Scientist: The target is a DUF4286 family protein from Actinomycetes, possibly just one domain of it: MTTVRKNAILVVSIEVDPVDAEELHRWYDEEHGPERLAMPGFVSLRRFRAHDNPNRFLALYELEYPEAATSPEYMSQVQSQWARDVMAKWKQWDRNVWIELTSNDR

The starting binder is a nanobody: QVQLQESGGGLVQAGGSLRLSCTVSGRINPNVPMGWFRQAAGKGREFVAAMALIGGVTYHTDSVKGRFTISKDSAKNTMYLQMNSLKPEDTAVYYCAHARYPFIFTEEEDYANWGQGTQVTVSS

In silico complex, binder last:
């Protein structure tokens, strides 16, 4: 028996100054990614660099349901000082939750 | 630009209720929370409550949990703080603010675009 699920993704786009990119990557690899993947409903994380802007990055999380990214557990997680320092360096950022409409394999 | 205006403060007897309003003008970033802080005479500004604009998750500091409720009315572009069972210790200027980041932080430096504040005085 399979229950209906709402597959979703959380997409975060971040631009930083070139000097801050390495710290952003270390923070994602060492702290932020692992913390998010331990949260209920977070399935996977893939990170990308913009093809046409080497200082713009994307984090794409697969979610079991869209509410994982607005849950009490997610919103109330204590953030480290390192997280505050990293986020203070974000020049531009955007965050959106998207719900899957279709899934087509090749 | 976001501009915030608090209202609804006043003098009330202990045990009474007040509802504060924070009217938002300008374009808000729905990815960051909004919150309430308060400042008693001679003290620093302390966190009271916050809510996420998407999903509606709320967080209240322990001293007001169960007595205060943060909420919003998106049609009126207004955030509220319902304050029940008021105590003299709740006497303060109350401020609303817009968070800098997409998470609920509880420190003053994590918020910006502060309103002017509204006085709440609770008499014994």

What site are we looking at?

Colleague: A target surface that includes helical residues from Thr70 to Ala88, loop residues Gln79 and Trp90, and a strand from Trp93 to Asn96. Every structure and binding outcome here is computed, and none is measured. Numbering is sequential along each chain. The starting nanobody, our first parent sequence, has no reliable predicted pose.

Scientist: The first round is Asn29 to Asp in the binder's CDR1, with no contacts to go on. Should we expect the binder to improve?

Colleague: No, expect no meaningful change. The pose stays unresolved with the added charge, and the parent sequence stays.

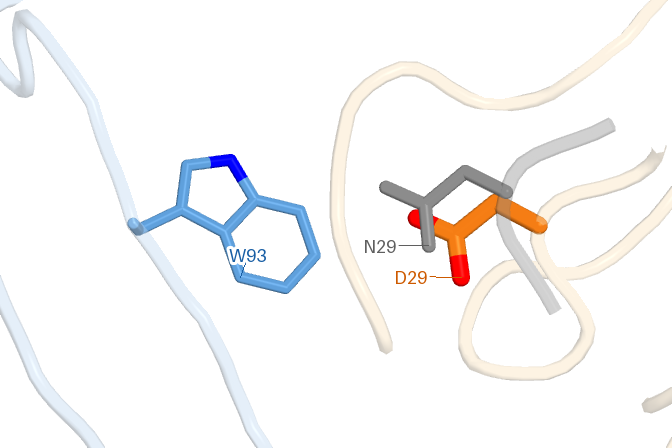
Asn29 to Asp with target Trp93, showing the old side chain in gray, the new one in orange and target residues in blue. Only one of the repeated predictions is pictured each time, with dashes for its possible hydrogen bonds; the discussion ignores those that don't recur across predictions.

Scientist: Next come Ile54 to Thr in CDR2, with Tyr101 to Asp, Phe103 to Gly and Phe105 to Tyr in CDR3, again without known contacts. Might this variant be expected to bind more poorly?

Colleague: Yes, poorer binding is expected, so it is dropped. No pose emerges. Losing hydrophobic surface may hurt, but no single mutation can be blamed.

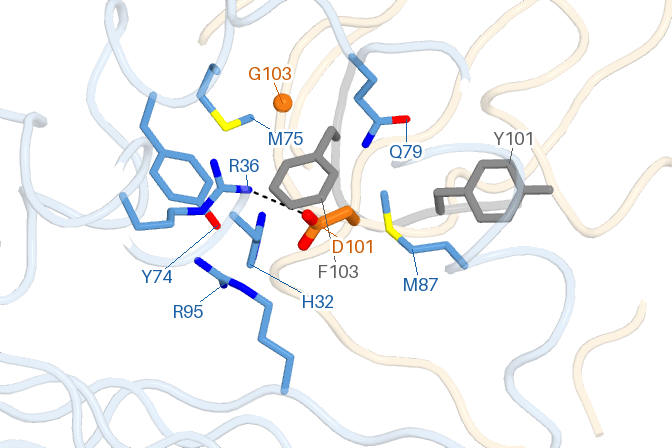
Phe103 to Gly and Tyr101 to Asp, with target residues including Tyr74, Met75, Gln79 and Met87.

Scientist: Claim: Ile104 to Leu, at another CDR3 position with unknown contacts, gives a better predicted binder. Agree or disagree?

Colleague: Agree, it is predicted to bind better and becomes the parent sequence. A credible pose appears, with Leu104 against target Gln79, Arg84 and Met87. Leucine branches farther from the backbone than isoleucine, which may help the loop settle against this helix.

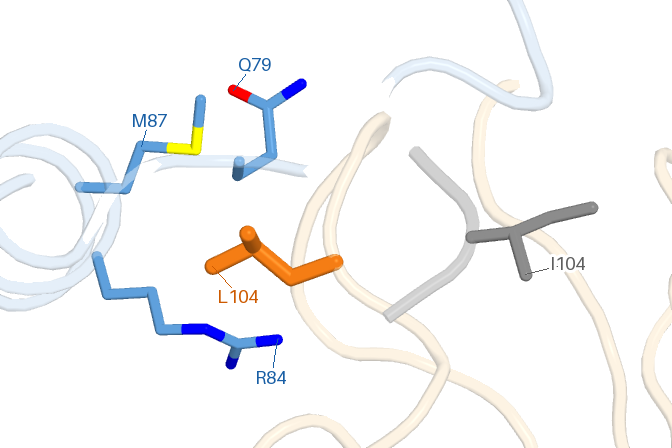
Ile104 to Leu with target Gln79, Arg84 and Met87, the old binder overlaid on the new pose.

Scientist: In that pose, CDR3's Asp110 forms a salt bridge with target Arg84. Would Asp110 to Leu be considered affinity-maturing in the predictions?

Colleague: No, it erodes predicted affinity, and the pose becomes uncertain. Leucine cannot pair with arginine's charge, so the bridge probably helps anchor the loop. Asp110 stays.

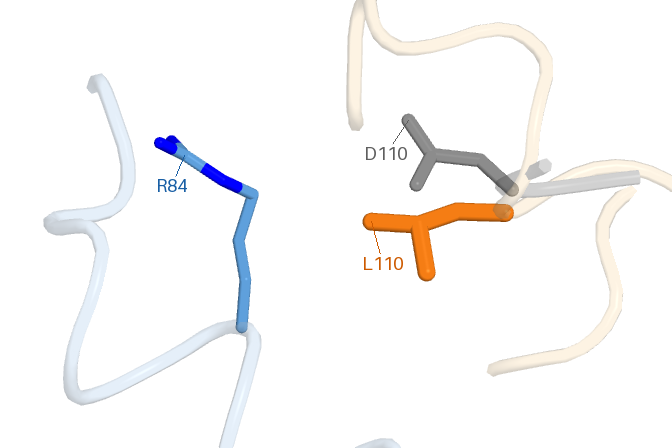
Asp110 to Leu with target Arg84.

Scientist: CDR1's Asn31 rests against target Trp93 and Arg95, hydrogen-bonding to both the side chain and backbone of Arg95. Would one anticipate the Asn31 to Asp variant binding less well in the predictions?

Colleague: No, comparable binding is anticipated. Asp31 makes a salt bridge with Arg95 in place of those contacts, while binder Thr106 loses a hydrogen bond to target Arg84. Gains and losses seem to cancel, and the parent sequence is unchanged.

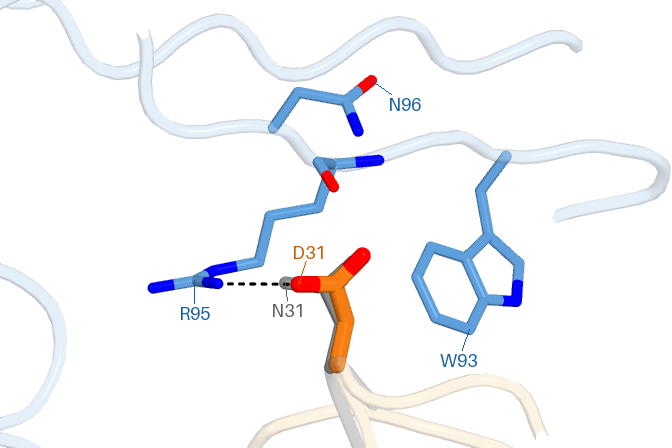
Asn31 to Asp with target Trp93, Arg95 and Asn96.

Scientist: The binder's Asn29 now grazes target Trp93. Evaluate Asn29 to Tyr against the parent sequence.

Colleague: It probably underperforms, and is set aside. The model no longer places the binder confidently. A bulky ring may not fit here, whereas the asparagine-sized aspartate made little difference, albeit before there was a pose.

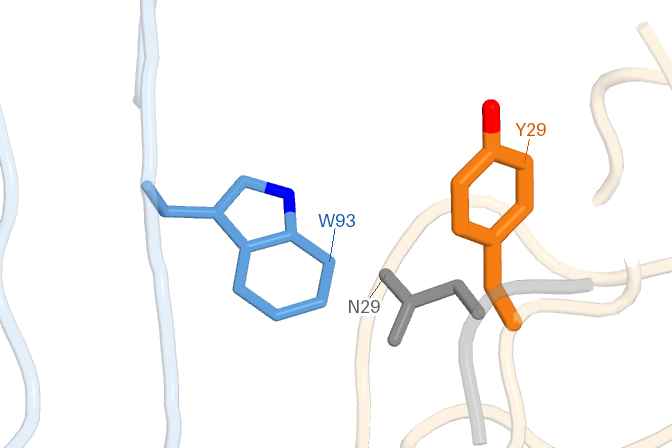
Asn29 to Tyr with target Trp93.

Scientist: CDR3's Tyr101 lies against target Met87, Ala88 and Trp90. With Tyr101 to Met, should we expect improvement?

Colleague: No, expect much the same binding. Met101 keeps Met87 and Trp90 and trades Ala88 for Trp93, suggesting that this hydrophobic patch does not require tyrosine's ring or hydroxyl. The mutation is not carried forward.

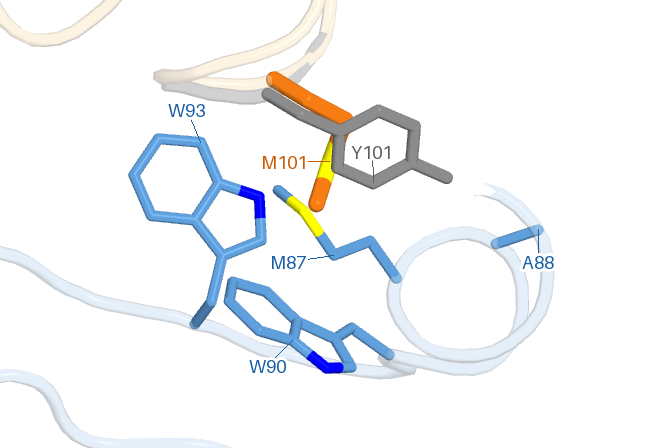
Tyr101 to Met with target Met87, Ala88, Trp90 and Trp93.

Scientist: Gly55 in CDR2 only brushes target Thr70. Might Gly55 to Leu be expected to bind more poorly?

Colleague: Yes, far poorer binding is expected, with no dependable pose, so Gly55 stays. Its light contact hardly explains that. Perhaps there is no room for a side chain, or the loop needs backbone angles that glycine adopts easily.

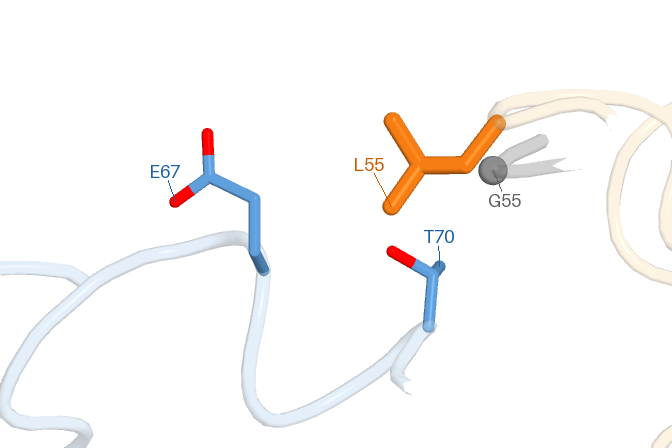
Gly55 to Leu with target Glu67 and Thr70.

Scientist: CDR3's Pro102 sits against target Trp90 and Trp93. Claim: Pro102 to Ile gives a better predicted binder. Agree or disagree?

Colleague: Disagree; it is predicted to bind far worse, and the pose dissolves. Isoleucine is also hydrophobic, so shape likely matters: proline's ring can nestle against tryptophans while restraining the loop's backbone. Pro102 is retained.

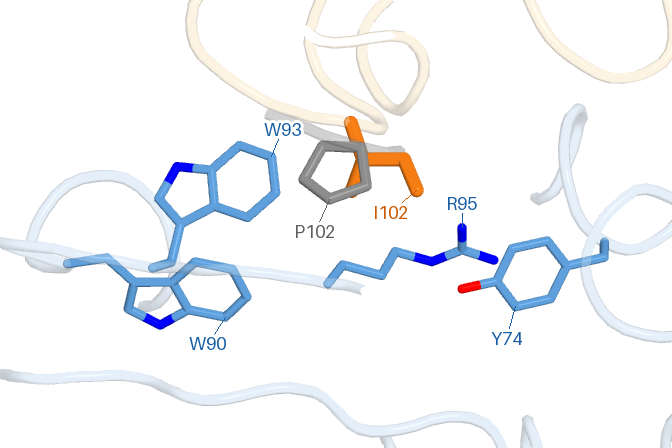
Pro102 to Ile with target Tyr74, Trp90, Trp93 and Arg95.

Scientist: Glu107 in CDR3 makes marginal contact with target Arg84. Would Glu107 to Arg mature the modelled affinity?

Colleague: No, modelled affinity stays flat, and Glu107 remains. Arg107 hydrogen-bonds to target Gln81 and leans on Arg84, but brings like charges together, and binder Thr106 loses its hydrogen bond to Arg84. These effects plausibly offset each other.

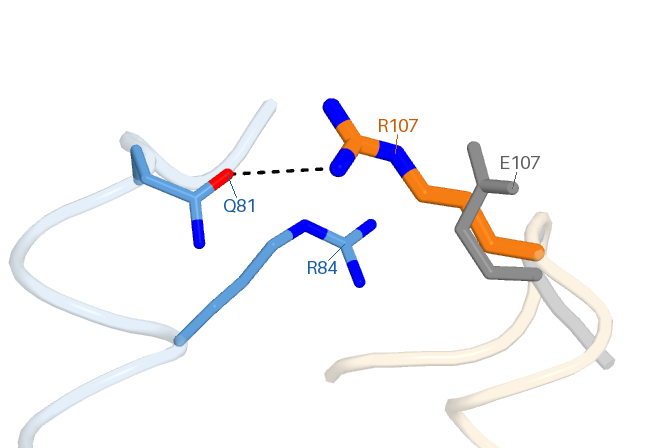
Glu107 to Arg with target Gln81 and Arg84.

Scientist: CDR3's Phe103 presses on target Tyr74 and Gln79. Is the Phe103 to Met variant predicted to bind less well?

Colleague: No, similar binding is predicted. Met103 reaches the same partners, so a sizeable nonpolar side chain seems sufficient, aromatic or not. The parent sequence keeps Phe103.

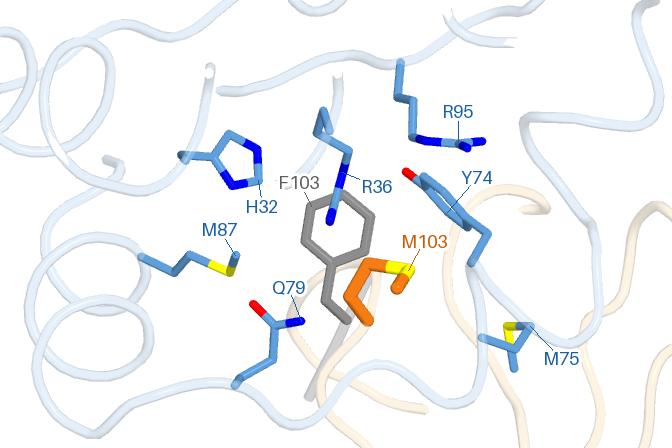
Phe103 to Met with target residues including Tyr74, Met75, Gln79 and Met87.

Scientist: This round combines Asn31 to Asp, Ala52 to Leu, Tyr59 to Arg and Arg100 to Lys. Asn31 has its contacts with target Trp93 and Arg95. In CDR2, Ala52 touches target Met75 and Tyr59 has no steady partner, while CDR3's Arg100 hydrogen-bonds through its backbone to Trp93. How do you evaluate the set?

Colleague: It probably outperforms the parent sequence, and all four mutations carry forward. Leu52 covers target Thr70 as well as Met75, and Arg59 hydrogen-bonds to the backbone of target Ser76. Asp31 keeps only Trp93, which Lys100 just skims. Elsewhere, binder Val57 gains target Ser71 and binder Phe105 gains Met75, while binder Ile54 leaves Thr70. A better fit along CDR2 is plausible, especially as Asp31 alone was neutral, but no mutation can take individual credit.

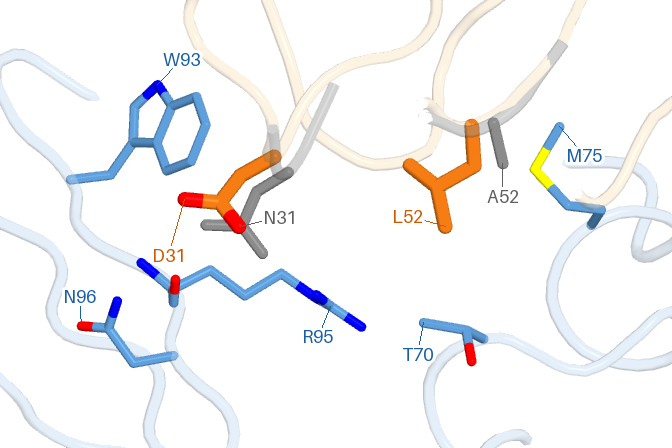
Asn31 to Asp and Ala52 to Leu with target Thr70, Met75, Trp93, Arg95 and Asn96.

Scientist: The binder's Tyr101 still lies on target Met87, Ala88 and Trp90. If we introduce Tyr101 to Gly, should we expect improvement?

Colleague: Yes, improvement is expected, and this becomes the parent sequence. Gly101 only grazes Met87 and Trp93, but the pose shifts. Binder Lys100 reaches Ala88, Phe103 reaches Met75, and Asp31 hydrogen-bonds to target Asn96. Meanwhile Asp31 leaves Trp93, Leu52 leaves Thr70, and Val57 leaves Ser71. Removing the side chain may let CDR3 reseat, which the still bulky methionine presumably could not.

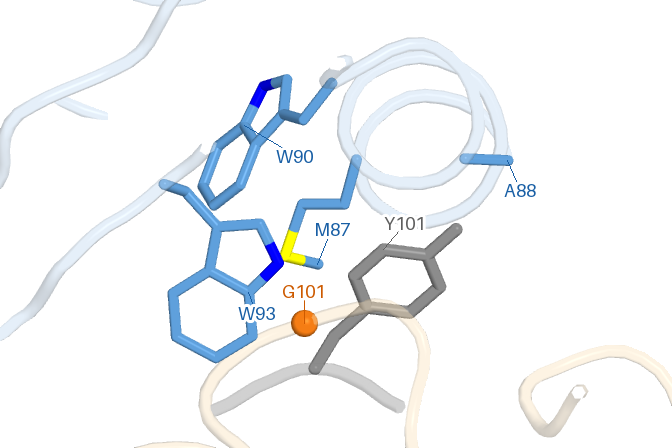
Tyr101 to Gly with target Met87, Ala88, Trp90 and Trp93.

Scientist: Val32 in CDR1 contacts target Trp93. Might Val32 to Ala be expected to bind more poorly?

Colleague: No; it is predicted to bind far better, and it is adopted. Ala32 still meets Trp93, and now binder Asn29 and Asp31 lie against it too, with Asn29 hydrogen-bonding to its backbone. Asp31 loses its bond to Asn96, and binder Val57 and Phe103 lose contact with target Met75 and Gln77, respectively. The smaller side chain likely lets CDR1 close around the tryptophan.

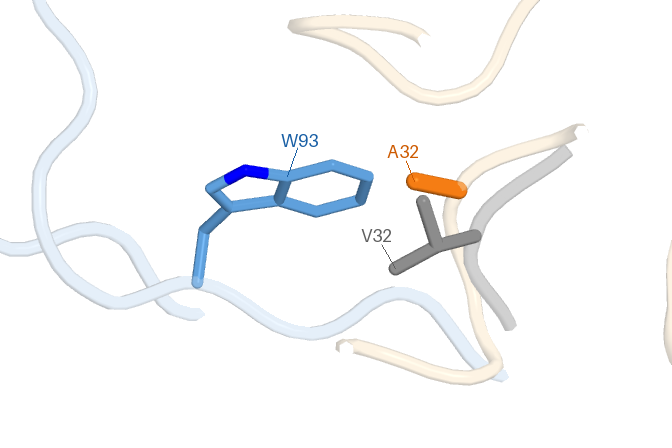
Val32 to Ala with target Trp93.

Scientist: The binder's Arg59 lies along target Ser76 and hydrogen-bonds to its backbone. Claim: Arg59 to Gln improves predicted binding. Agree or disagree?

Colleague: Disagree; predicted binding is worse, so Arg59 stays. Gln59 hydrogen-bonds to Ser76, but the backbone bond and the packing are gone. Arginine's length probably lets it supply both.

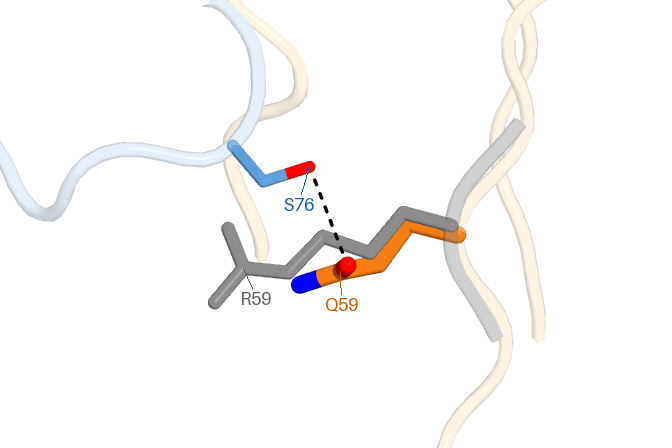
Arg59 to Gln with target Ser76.

Scientist: The binder's Lys100 rests on target Ala88. Would restoring the original residue, Lys100 to Arg, count as maturing predicted affinity?

Colleague: No, predicted affinity stays level, and Lys100 remains. Arg100 also rests on Ala88, though binder Pro102 loses contact with target Met87. Either long, basic side chain appears to serve.

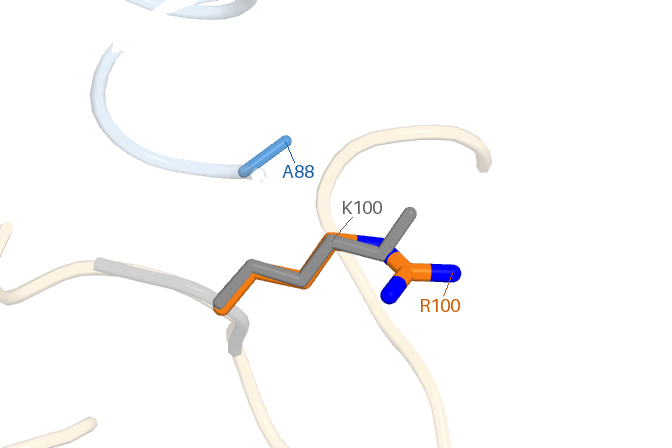
Lys100 to Arg with target Ala88.

Scientist: Which design is best overall?

Colleague: The one carrying Asn31 to Asp, Val32 to Ala, Ala52 to Leu, Tyr59 to Arg, Arg100 to Lys, Tyr101 to Gly and Ile104 to Leu. It has a confidently modelled interface and is predicted to bind far better than the start: QVQLQESGGGLVQAGGSLRLSCTVSGRINPDAPMGWFRQAAGKGREFVAAMLLIGGVTRHTDSVKGRFTISKDSAKNTMYLQMNSLKPEDTAVYYCAHAKGPFLFTEEEDYANWGQGTQVTVSS

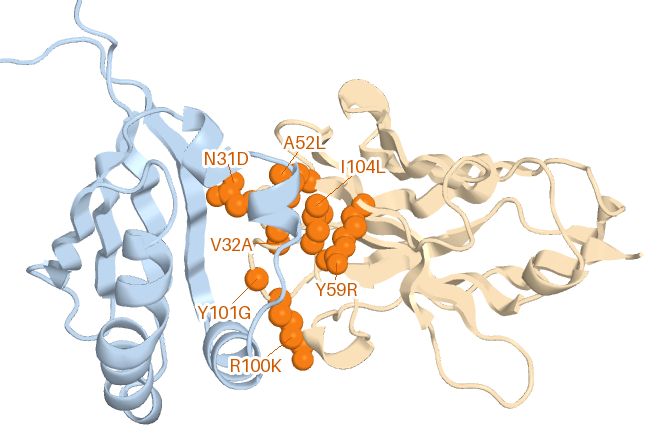
The whole final complex, with the target pale blue, the binder pale orange and side chains that differ from the start as orange spheres.

Scientist: So what does this target want from a binder?

Colleague: The predictions favor compact residues around target Trp93: Asn29 to hydrogen-bond to its backbone, Ala32 to leave room, and Pro102 to fit against it and Trp90. Asp31 reaches the backbone of target Arg95, but lies near the like-charged Asp94, and its charge shows no clear benefit.

Along the target's helices, they favor nonpolar side chains. Binder Phe103 and Phe105 cover Gln79 and Met87, while Leu52, Phe103 and Leu104 gather on Met75, with Leu104 now making a backbone-to-backbone hydrogen bond there. Glycine at 101 seems to help that loop settle. Target Arg84 suits acidic partners, with salt bridges from binder Glu109 and Asp110, and target Ser76 suits the long reach of Arg59.

The predictions argue against bulk at binder positions 29, 32 and 55, replacing Pro102, shortening Arg59, or giving up the charge at 110. Against this target, making room can help as much as adding a contact.